Designing a minibinder against a Pseudomonas DUF3077 protein

An arginine stands out among the leucines, valines and alanines on the helical face of our target, a DUF3077 domain-containing protein from Pseudomonas. It offers a binder both a charged tip and a long hydrocarbon stem. Our binder has 74 residues and lays two helices across this face.

Target sequence: MHTSDSPPITTAQGVVFHCTGDAHQQRALFCVVDGVPIGDALSSISDLLAPARAAVYAAAMGEQVLAGDSAWLVHHSLDSAKAVVDALIGTLNPP

Starting binder: SRYEVLEYDGVELPLPTDDEREMEIAFLDLVDKFIDVVDRFRRGELTEENRRLLRGYGSLAIEVAERRRRRRAQ

Predicted complex (target, then binder):
Amino acid sequence: MHTSDSPPITTAQGVVFHCTGDAHQQRALFCVVDGVPIGDALSSISDLLAPARAAVYAAAMGEQVLAGDSAWLVHHSLDSAKAVVDALIGTLNPP
Amino acid sequence: SRYEVLEYDGVELPLPTDDEREMEIAFLDLVDKFIDVVDRFRRGELTEENRRLLRGYGSLAIEVAERRRRRRAQ
């Protein structure tokens, strides 16, 4: 491309996940790193969703039980993927 | 079957409440919808409607996943 007429879409600053504690005090252990290009961020979202889908698929087919550790990992993958989504949407709709 | 309709930002999910297998199938369908909108974003379809769907399906997927996590094999 000869020129770019718009800023690159990257992950926004300040999006956290894995929250614990009181909602008013927001205690989170993980944060989405800002400045990740949208292509890389979306690829990472897909990588997080694929194994979560596989686990849910196995449960839907009656091949495995979605409980305990496997349920926790699915929740964590979805939580992480959603945080990356929020970071991208935040850049698309800046304050 | 009995259903609970979950809702986030205008996105609705009828979730079976009395059949474990039907609930897992509904959960799989929800995850597939979330993935589908991610794929729309990868193709550059960054419309406001797709942003709303992405927020909604993602939030609902987390809610269902949390309910599954809280159901202990005890």

All structures and outcomes here are computed predictions, not measurements, and real binding may differ. Each step makes one or two changes to the binder and compares the variant with the running best, which at first is the starting design.

Step 1. I62->H/A65->Y, when placed in the running best, is predicted to shift binding very unfavorably. In the binder's second helix, I62 lies against target L78, D79 and K82, and A65 against target H75. The variant cannot be placed reliably on the target. Two rings may be too much for this stretch, but their effects cannot be separated. Neither change is kept.

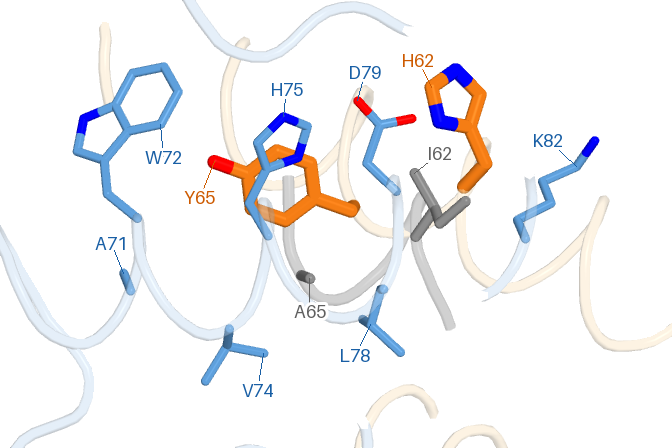
Close-up of I62->H/A65->Y, with old side chains in gray, new ones in orange, and target residues including H75, L78, D79 and K82 in blue. These views use one predicted model apiece and draw its polar contacts as dashes; a bond that most other predictions lack is treated as absent in the text.

Step 2. The L54->A/R71->Y variant is expected to associate with the target less readily than the running best. Binder L54, in the second helix, rests on target V85, while R71, in the tail, hydrogen-bonds to the backbone of target L66. The variant sits differently, with A54 grazing target V56 and A60, and Y71 finding no lasting partner. Either lost interaction could matter, and both original residues stay.

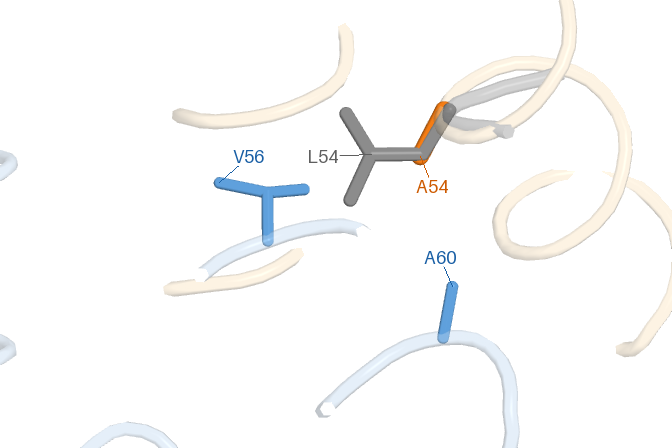
L54->A with target V56 and A60, the old binder overlaid on the new pose.

Step 3. Variant R21->M/R42->Y is modelled as a severely compromised binder. These arginines lie at opposite ends of the first helix, R21 against target A60, and R42 against target L42 with a hydrogen bond to S46. The variant adopts another arrangement, putting M21 by target I9 and I38, and Y42 by target L66. Such new contacts reflect a relocated binder and say little about local fit. We discard the pair.

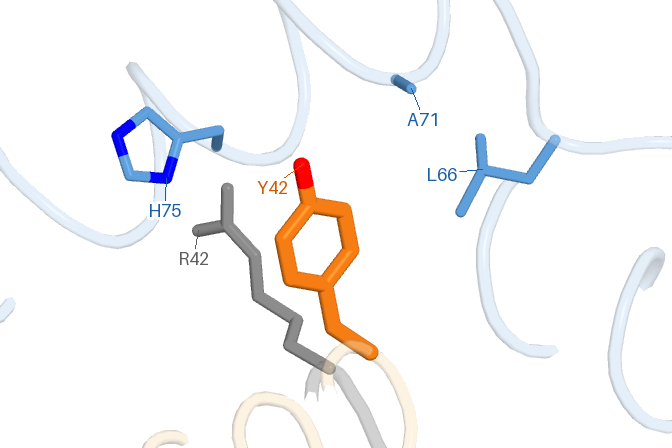
R42->Y with target L66, A71 and H75, the old binder overlaid on the new pose.

Step 4. After R21->P/S59->L, the binder shows roughly the same predicted affinity as the running best. P21 gives up the contact with target A60. In the second helix, L59 leans on target K82 where serine makes a hydrogen bond to it, a reminder that lysine has a nonpolar stem as well as a charge. The changes may each be mild or may offset one another, and the running best stands.

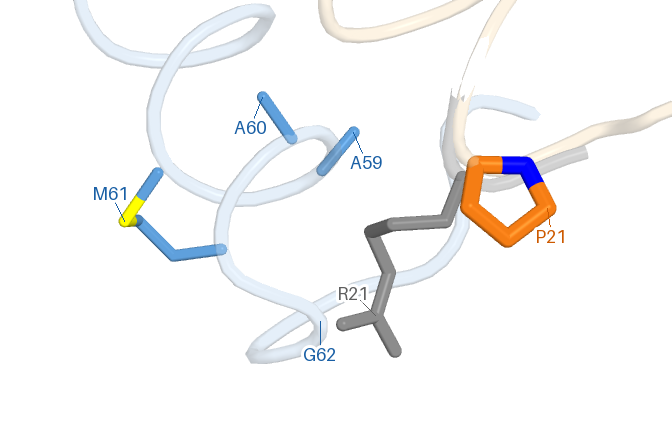
R21->P beside target A59, A60, M61 and G62.

Step 5. R42->A/Y57->L, introduced into the running best, gives a large unfavorable shift in computed binding. Alanine cannot reach target L42 and S46 as R42 does, while binder position 57 has no steady hold on the target with either side chain. The binder slips, and its R21, F34 and V38 leave target A60, V85 and I45, respectively. Losing R42 is a plausible cause, though Y57 might support the binder's own fold. Both changes are dropped.

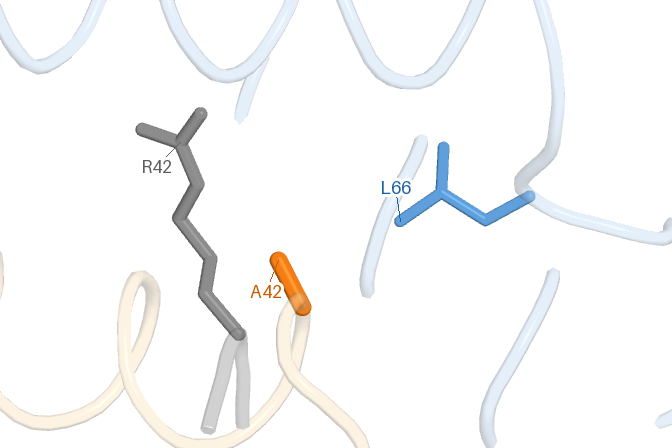
R42->A with target L66, the old binder superimposed on the new pose.

Step 6. The E48->N/A65->Y variant is predicted to associate far less readily than the running best. Binder E48 only brushes target N93, whereas A65 sits against target H75. No dependable arrangement emerges for the variant, and we set it aside. Tyrosine at 65 is shared with step 1, which suggests a shortage of room there, although neither step tests it alone.

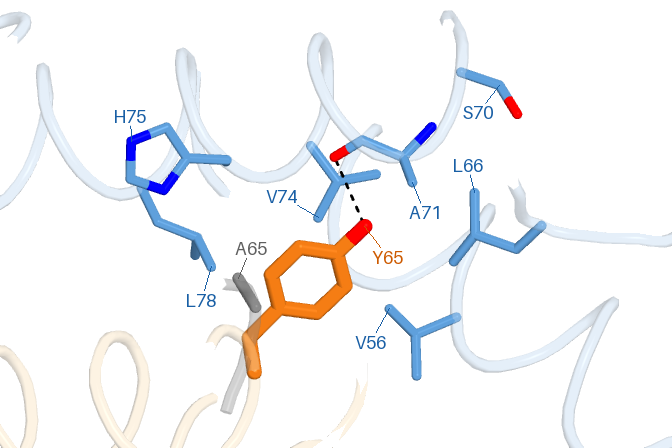
A65->Y among target residues including A71, V74, H75 and L78.

Step 7. Variant A61->V behaves in the prediction as a much poorer binder. This second-helix position touches target L78 with either side chain. Elsewhere, binder S59 loses its hydrogen bond to target K82, and binder R72 picks up target A67. The branched valine may prop the helix slightly away from a surface that alanine fits closely. A61 stays.

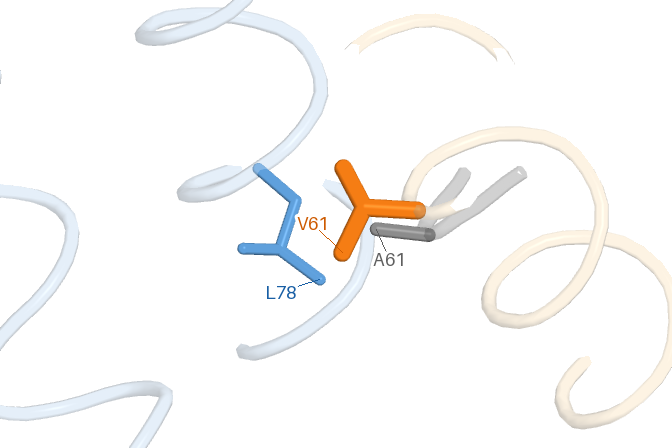
A61->V next to target L78.

Step 8. After I62->D, the binder is expected to show a large loss in affinity relative to the running best. Isoleucine covers target L78, D79 and K82, whereas the aspartate variant has no trustworthy placement. A likely reading is that it removes nonpolar cover from target L78 and brings a negative charge close to target D79, which the nearby lysine does not make up for. I62 is retained.

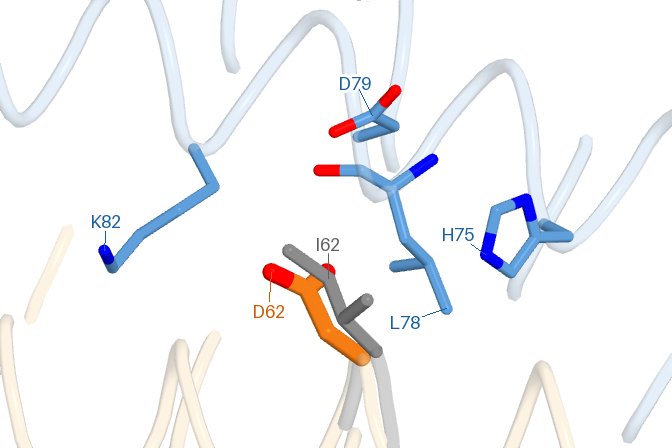
I62->D with target H75, L78, D79 and K82, the variant overlaid on the earlier design's pose.

Step 9. E24->W/R69->Y, when placed in the running best, shifts predicted binding favorably. In the first helix, W24 meets the same target residues as glutamate, A59, A60 and L66. In the tail, Y69 keeps target W72 and H75 and adds A71. Binder F27 loses target L66 and V74, and binder L28 loses target A60. Aromatic packing at either changed position may outweigh those losses, and the pair enters the running best.

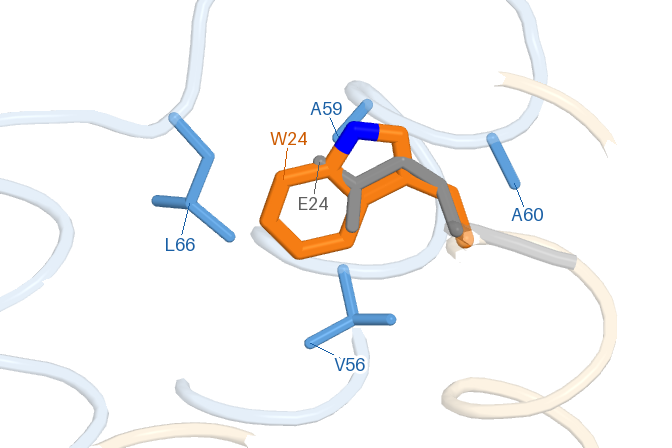
E24->W with target V56, A59, A60 and L66.

Step 10. The F41->W/R42->T variant is computed to associate much less readily than the running best. At the end of the first helix, F41 lies on target L42 and L92, and R42 engages target L42 and S46. The variant's placement is too uncertain to read contacts from. Tryptophan may be too bulky, or threonine too short to stand in for arginine. Neither is carried forward.

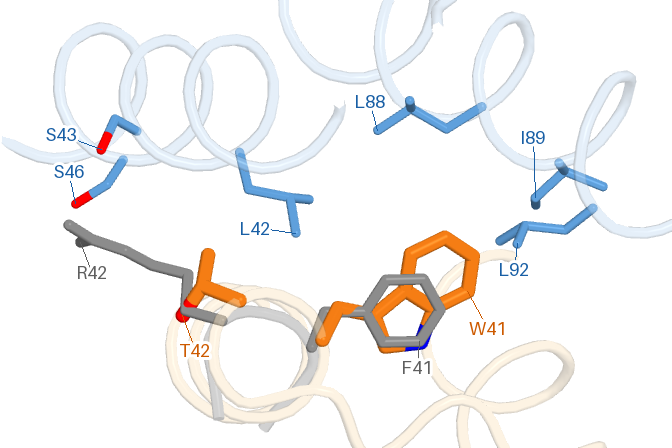
F41->W/R42->T near target residues including L42, S46, I89 and L92.

Step 11. Variant R21->F/W24->V is predicted to be a greatly weakened binder. In the running best, R21 hydrogen-bonds to the backbone of target A60, and W24 covers target A59, A60 and L66. Phenylalanine cannot make that bond, and valine is poorly suited to a helix. Either could contribute, but the variant gives no reliable structure to check. We keep R21 and W24.

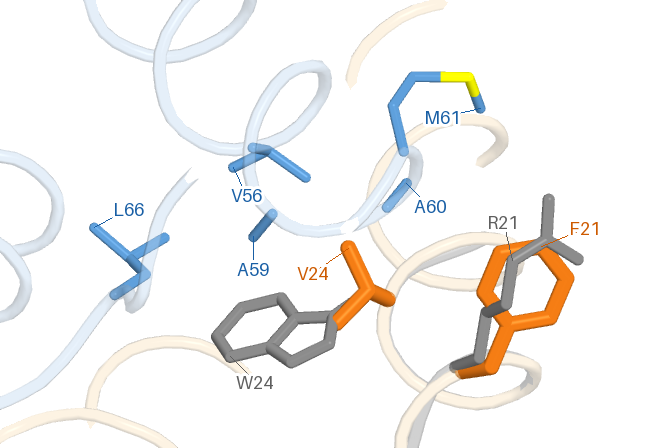
R21->F/W24->V with target V56, A59, A60, M61 and L66, the variant overlaid on the earlier design's pose.

Step 12. After L28->W/E66->N, modelled affinity falls far below that of the running best. In the first helix, W28 touches target R53, V56 and Y57 just as leucine does. In the second, N66 scarcely reaches target H75, on which glutamate rests, and binder R51 gains a hydrogen bond to the backbone of target L92. These modest differences do not explain so large a loss. The pair is rejected.

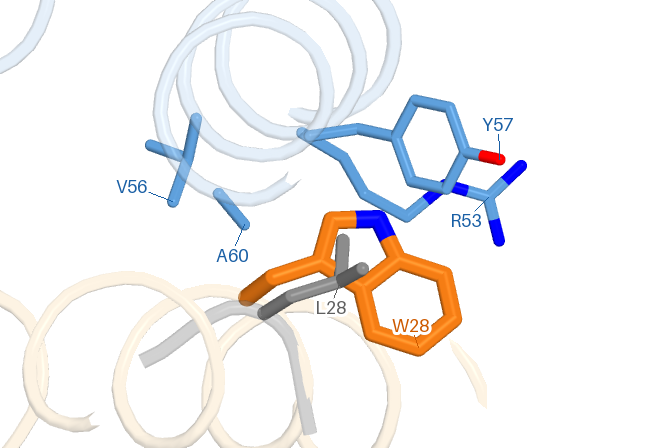
L28->W beside target R53, V56, Y57 and A60.

Step 13. G58->N, placed in the running best, is expected to shift binding sharply for the worse. Binder G58, in the second helix, makes only glancing contact with target K82, and the asparagine variant cannot be positioned with confidence. Glycine may be useful here because having no side chain lets the helices approach closely, so a residue with little contact is not necessarily free to change. G58 remains.

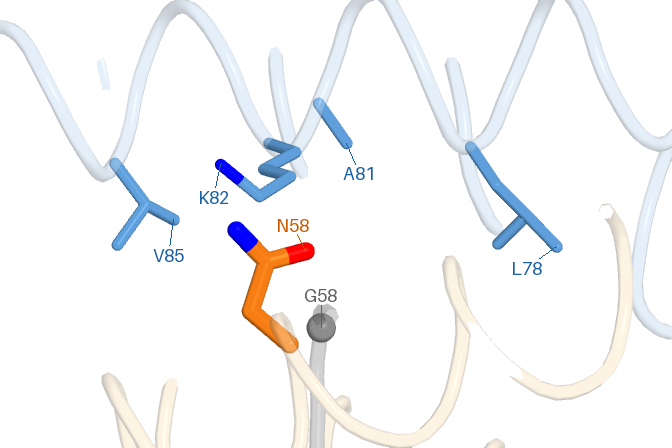
G58->N with target L78, A81, K82 and V85.

Step 14. The V31->I variant is predicted to associate more readily than the running best. Midway along the first helix, valine touches target R53, and isoleucine keeps that contact while extending to target V56. Binder L28 lets go of V56, and binder R42 gains a hydrogen bond to the backbone of target L42. The extra carbon probably fills a little nonpolar space. This single change joins W24 and Y69 in the running best.

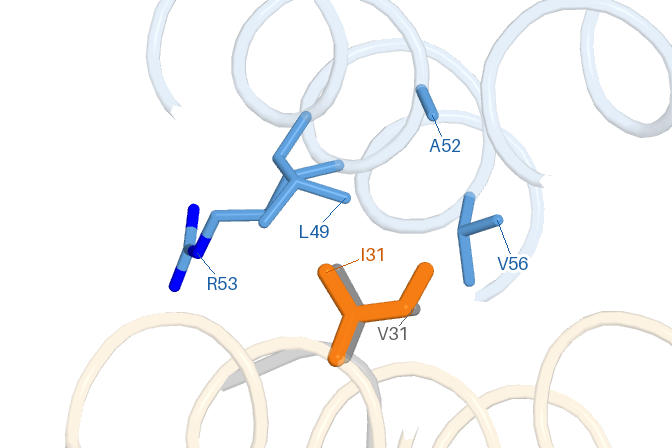
V31->I with target L49, A52, R53 and V56.

Step 15. Variant W24->D/Y69->P is modelled as an improved binder. D24 keeps target A59 and A60 but releases L66. P69 leaves target A71, W72 and H75, and its backbone hydrogen-bonds to that of target G68. Binder F27 regains target L66, binder I25 meets target A60, and binder R21 bonds to the backbone of target M61, though R42 loses its new backbone bond. A smaller residue at 24 may let its neighbors settle, or proline may steady the tail. Both changes are carried forward.

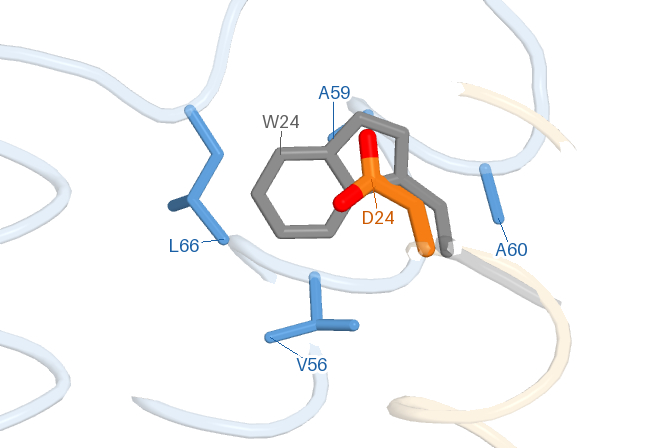
W24->D with target V56, A59, A60 and L66.

Step 16. After F41->L/E48->H, predicted affinity is about on a par with the running best. Leucine preserves phenylalanine's contact with target L42, suggesting that a ring is unnecessary at 41. H48 only skims target N93, to which glutamate hydrogen-bonds. Binder R42 and R51 add packing on target S43 and I89, while binder S59 loses its bond to target K82 and E66 parts from target H75. Gains and losses seem to balance, and the running best is unchanged.

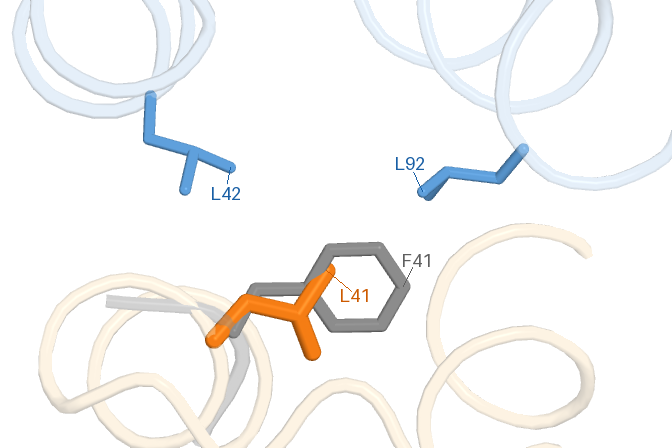
F41->L beside target L42 and L92.

Step 17. L54->M, when placed in the running best, leaves computed binding about where it was. Methionine holds leucine's contact with target V85 and also reaches I89, while binder R51 loses its hydrogen bond to the backbone of target L92. Either sizeable nonpolar side chain appears to suit this patch. With no clear gain, L54 stays.

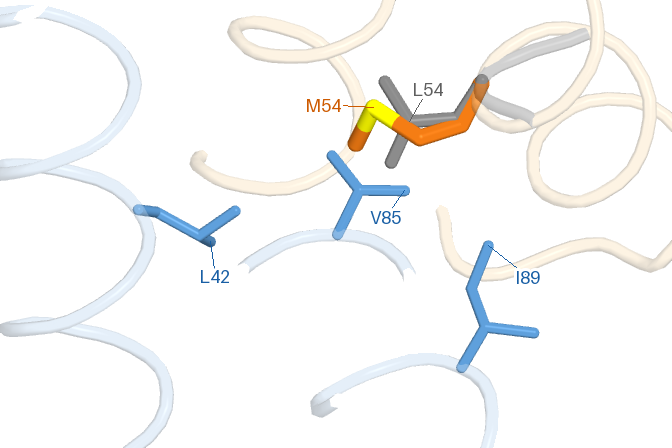
L54->M with target L42, V85 and I89.

Step 18. The F34->Y/I62->V variant is expected to associate about as readily as the running best. Y34, in the first helix, covers target L49 and V85 as phenylalanine does, and V62 retains target L78 and K82 but not D79. Binder F41 and R51 gain target I89, while binder S59 and E66 lose their hydrogen bonds to target K82 and H75. Unlike aspartate or histidine, valine keeps position 62 aliphatic, which may be why it is tolerated. The pair is not adopted.

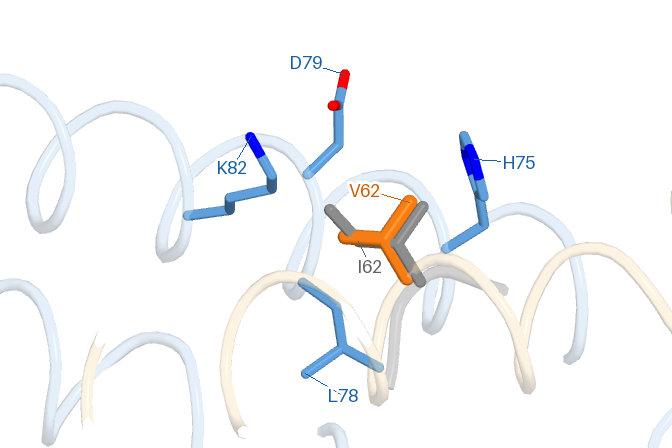
I62->V with target H75, L78, D79 and K82.

Step 19. Variant P69->N/R70->D is predicted to be roughly equivalent to the running best. N69 touches target A71 in place of proline's backbone bond to target G68, and D70 abandons arginine's contacts with target A71, W72 and H75. Binder I25 also loses target A60, and binder F27 loses target L66 and V74. The contacts do not explain why this costs so little. The running best stands.

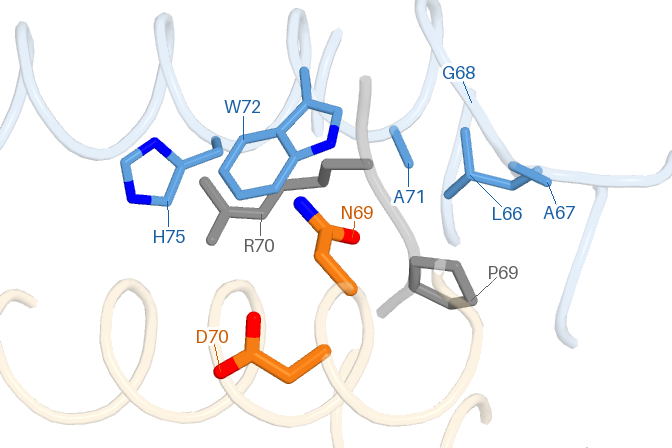
P69->N/R70->D with target L66, A67, G68, A71, W72 and H75.

The best design overall is the one from step 15. It differs from the start by E24->D/V31->I/R69->P, and its predicted binding is far better.

Final binder: SRYEVLEYDGVELPLPTDDEREMDIAFLDLIDKFIDVVDRFRRGELTEENRRLLRGYGSLAIEVAERRPRRRAQ

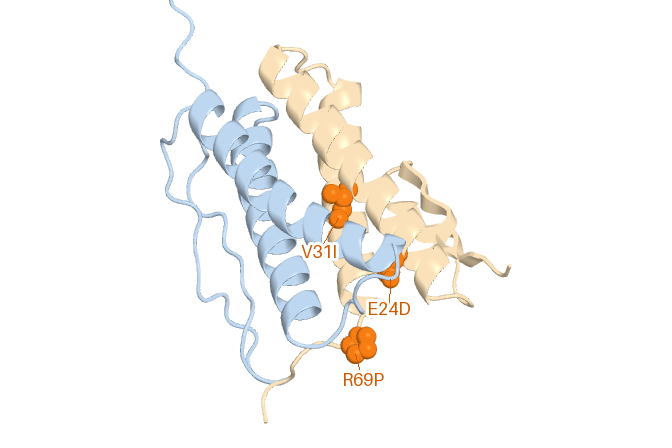
The whole final complex, with the target in pale blue, the binder in pale orange, and side chains that differ from the start as orange spheres.

What does this target want from a binder? The predictions favor a first helix with a nonpolar face, in which F27, L28, I31, F34, I35, V38 and F41 follow the target surface from L66 and V56 through L49 to L42. Isoleucine at 31 is the one improvement traced to a single change, while tyrosine at 34 and leucine at 41 appear tolerable. Charged binder residues border this face: D32 forms a salt bridge with target R53, R21 bonds to the target backbone at A60 and M61, and R42 bonds to target S43 and S46. D32 is never varied, and every replacement of R42 fares badly, though always alongside another change.

On the second helix, the predictions favor small residues where the binder passes target H75, L78 and K82, namely glycine at 58, alanine at 61 and probably alanine at 65. They also favor isoleucine or valine at 62, and leucine or methionine at 54. Aspartate at 24 with proline at 69 is the best pairing tried at those positions, although the tail accepts some variety. The predicted hazards are added bulk at 58, 61 and probably 65, a negative charge at 62 and, less certainly, tryptophan at 28 or 41 or the loss of R42.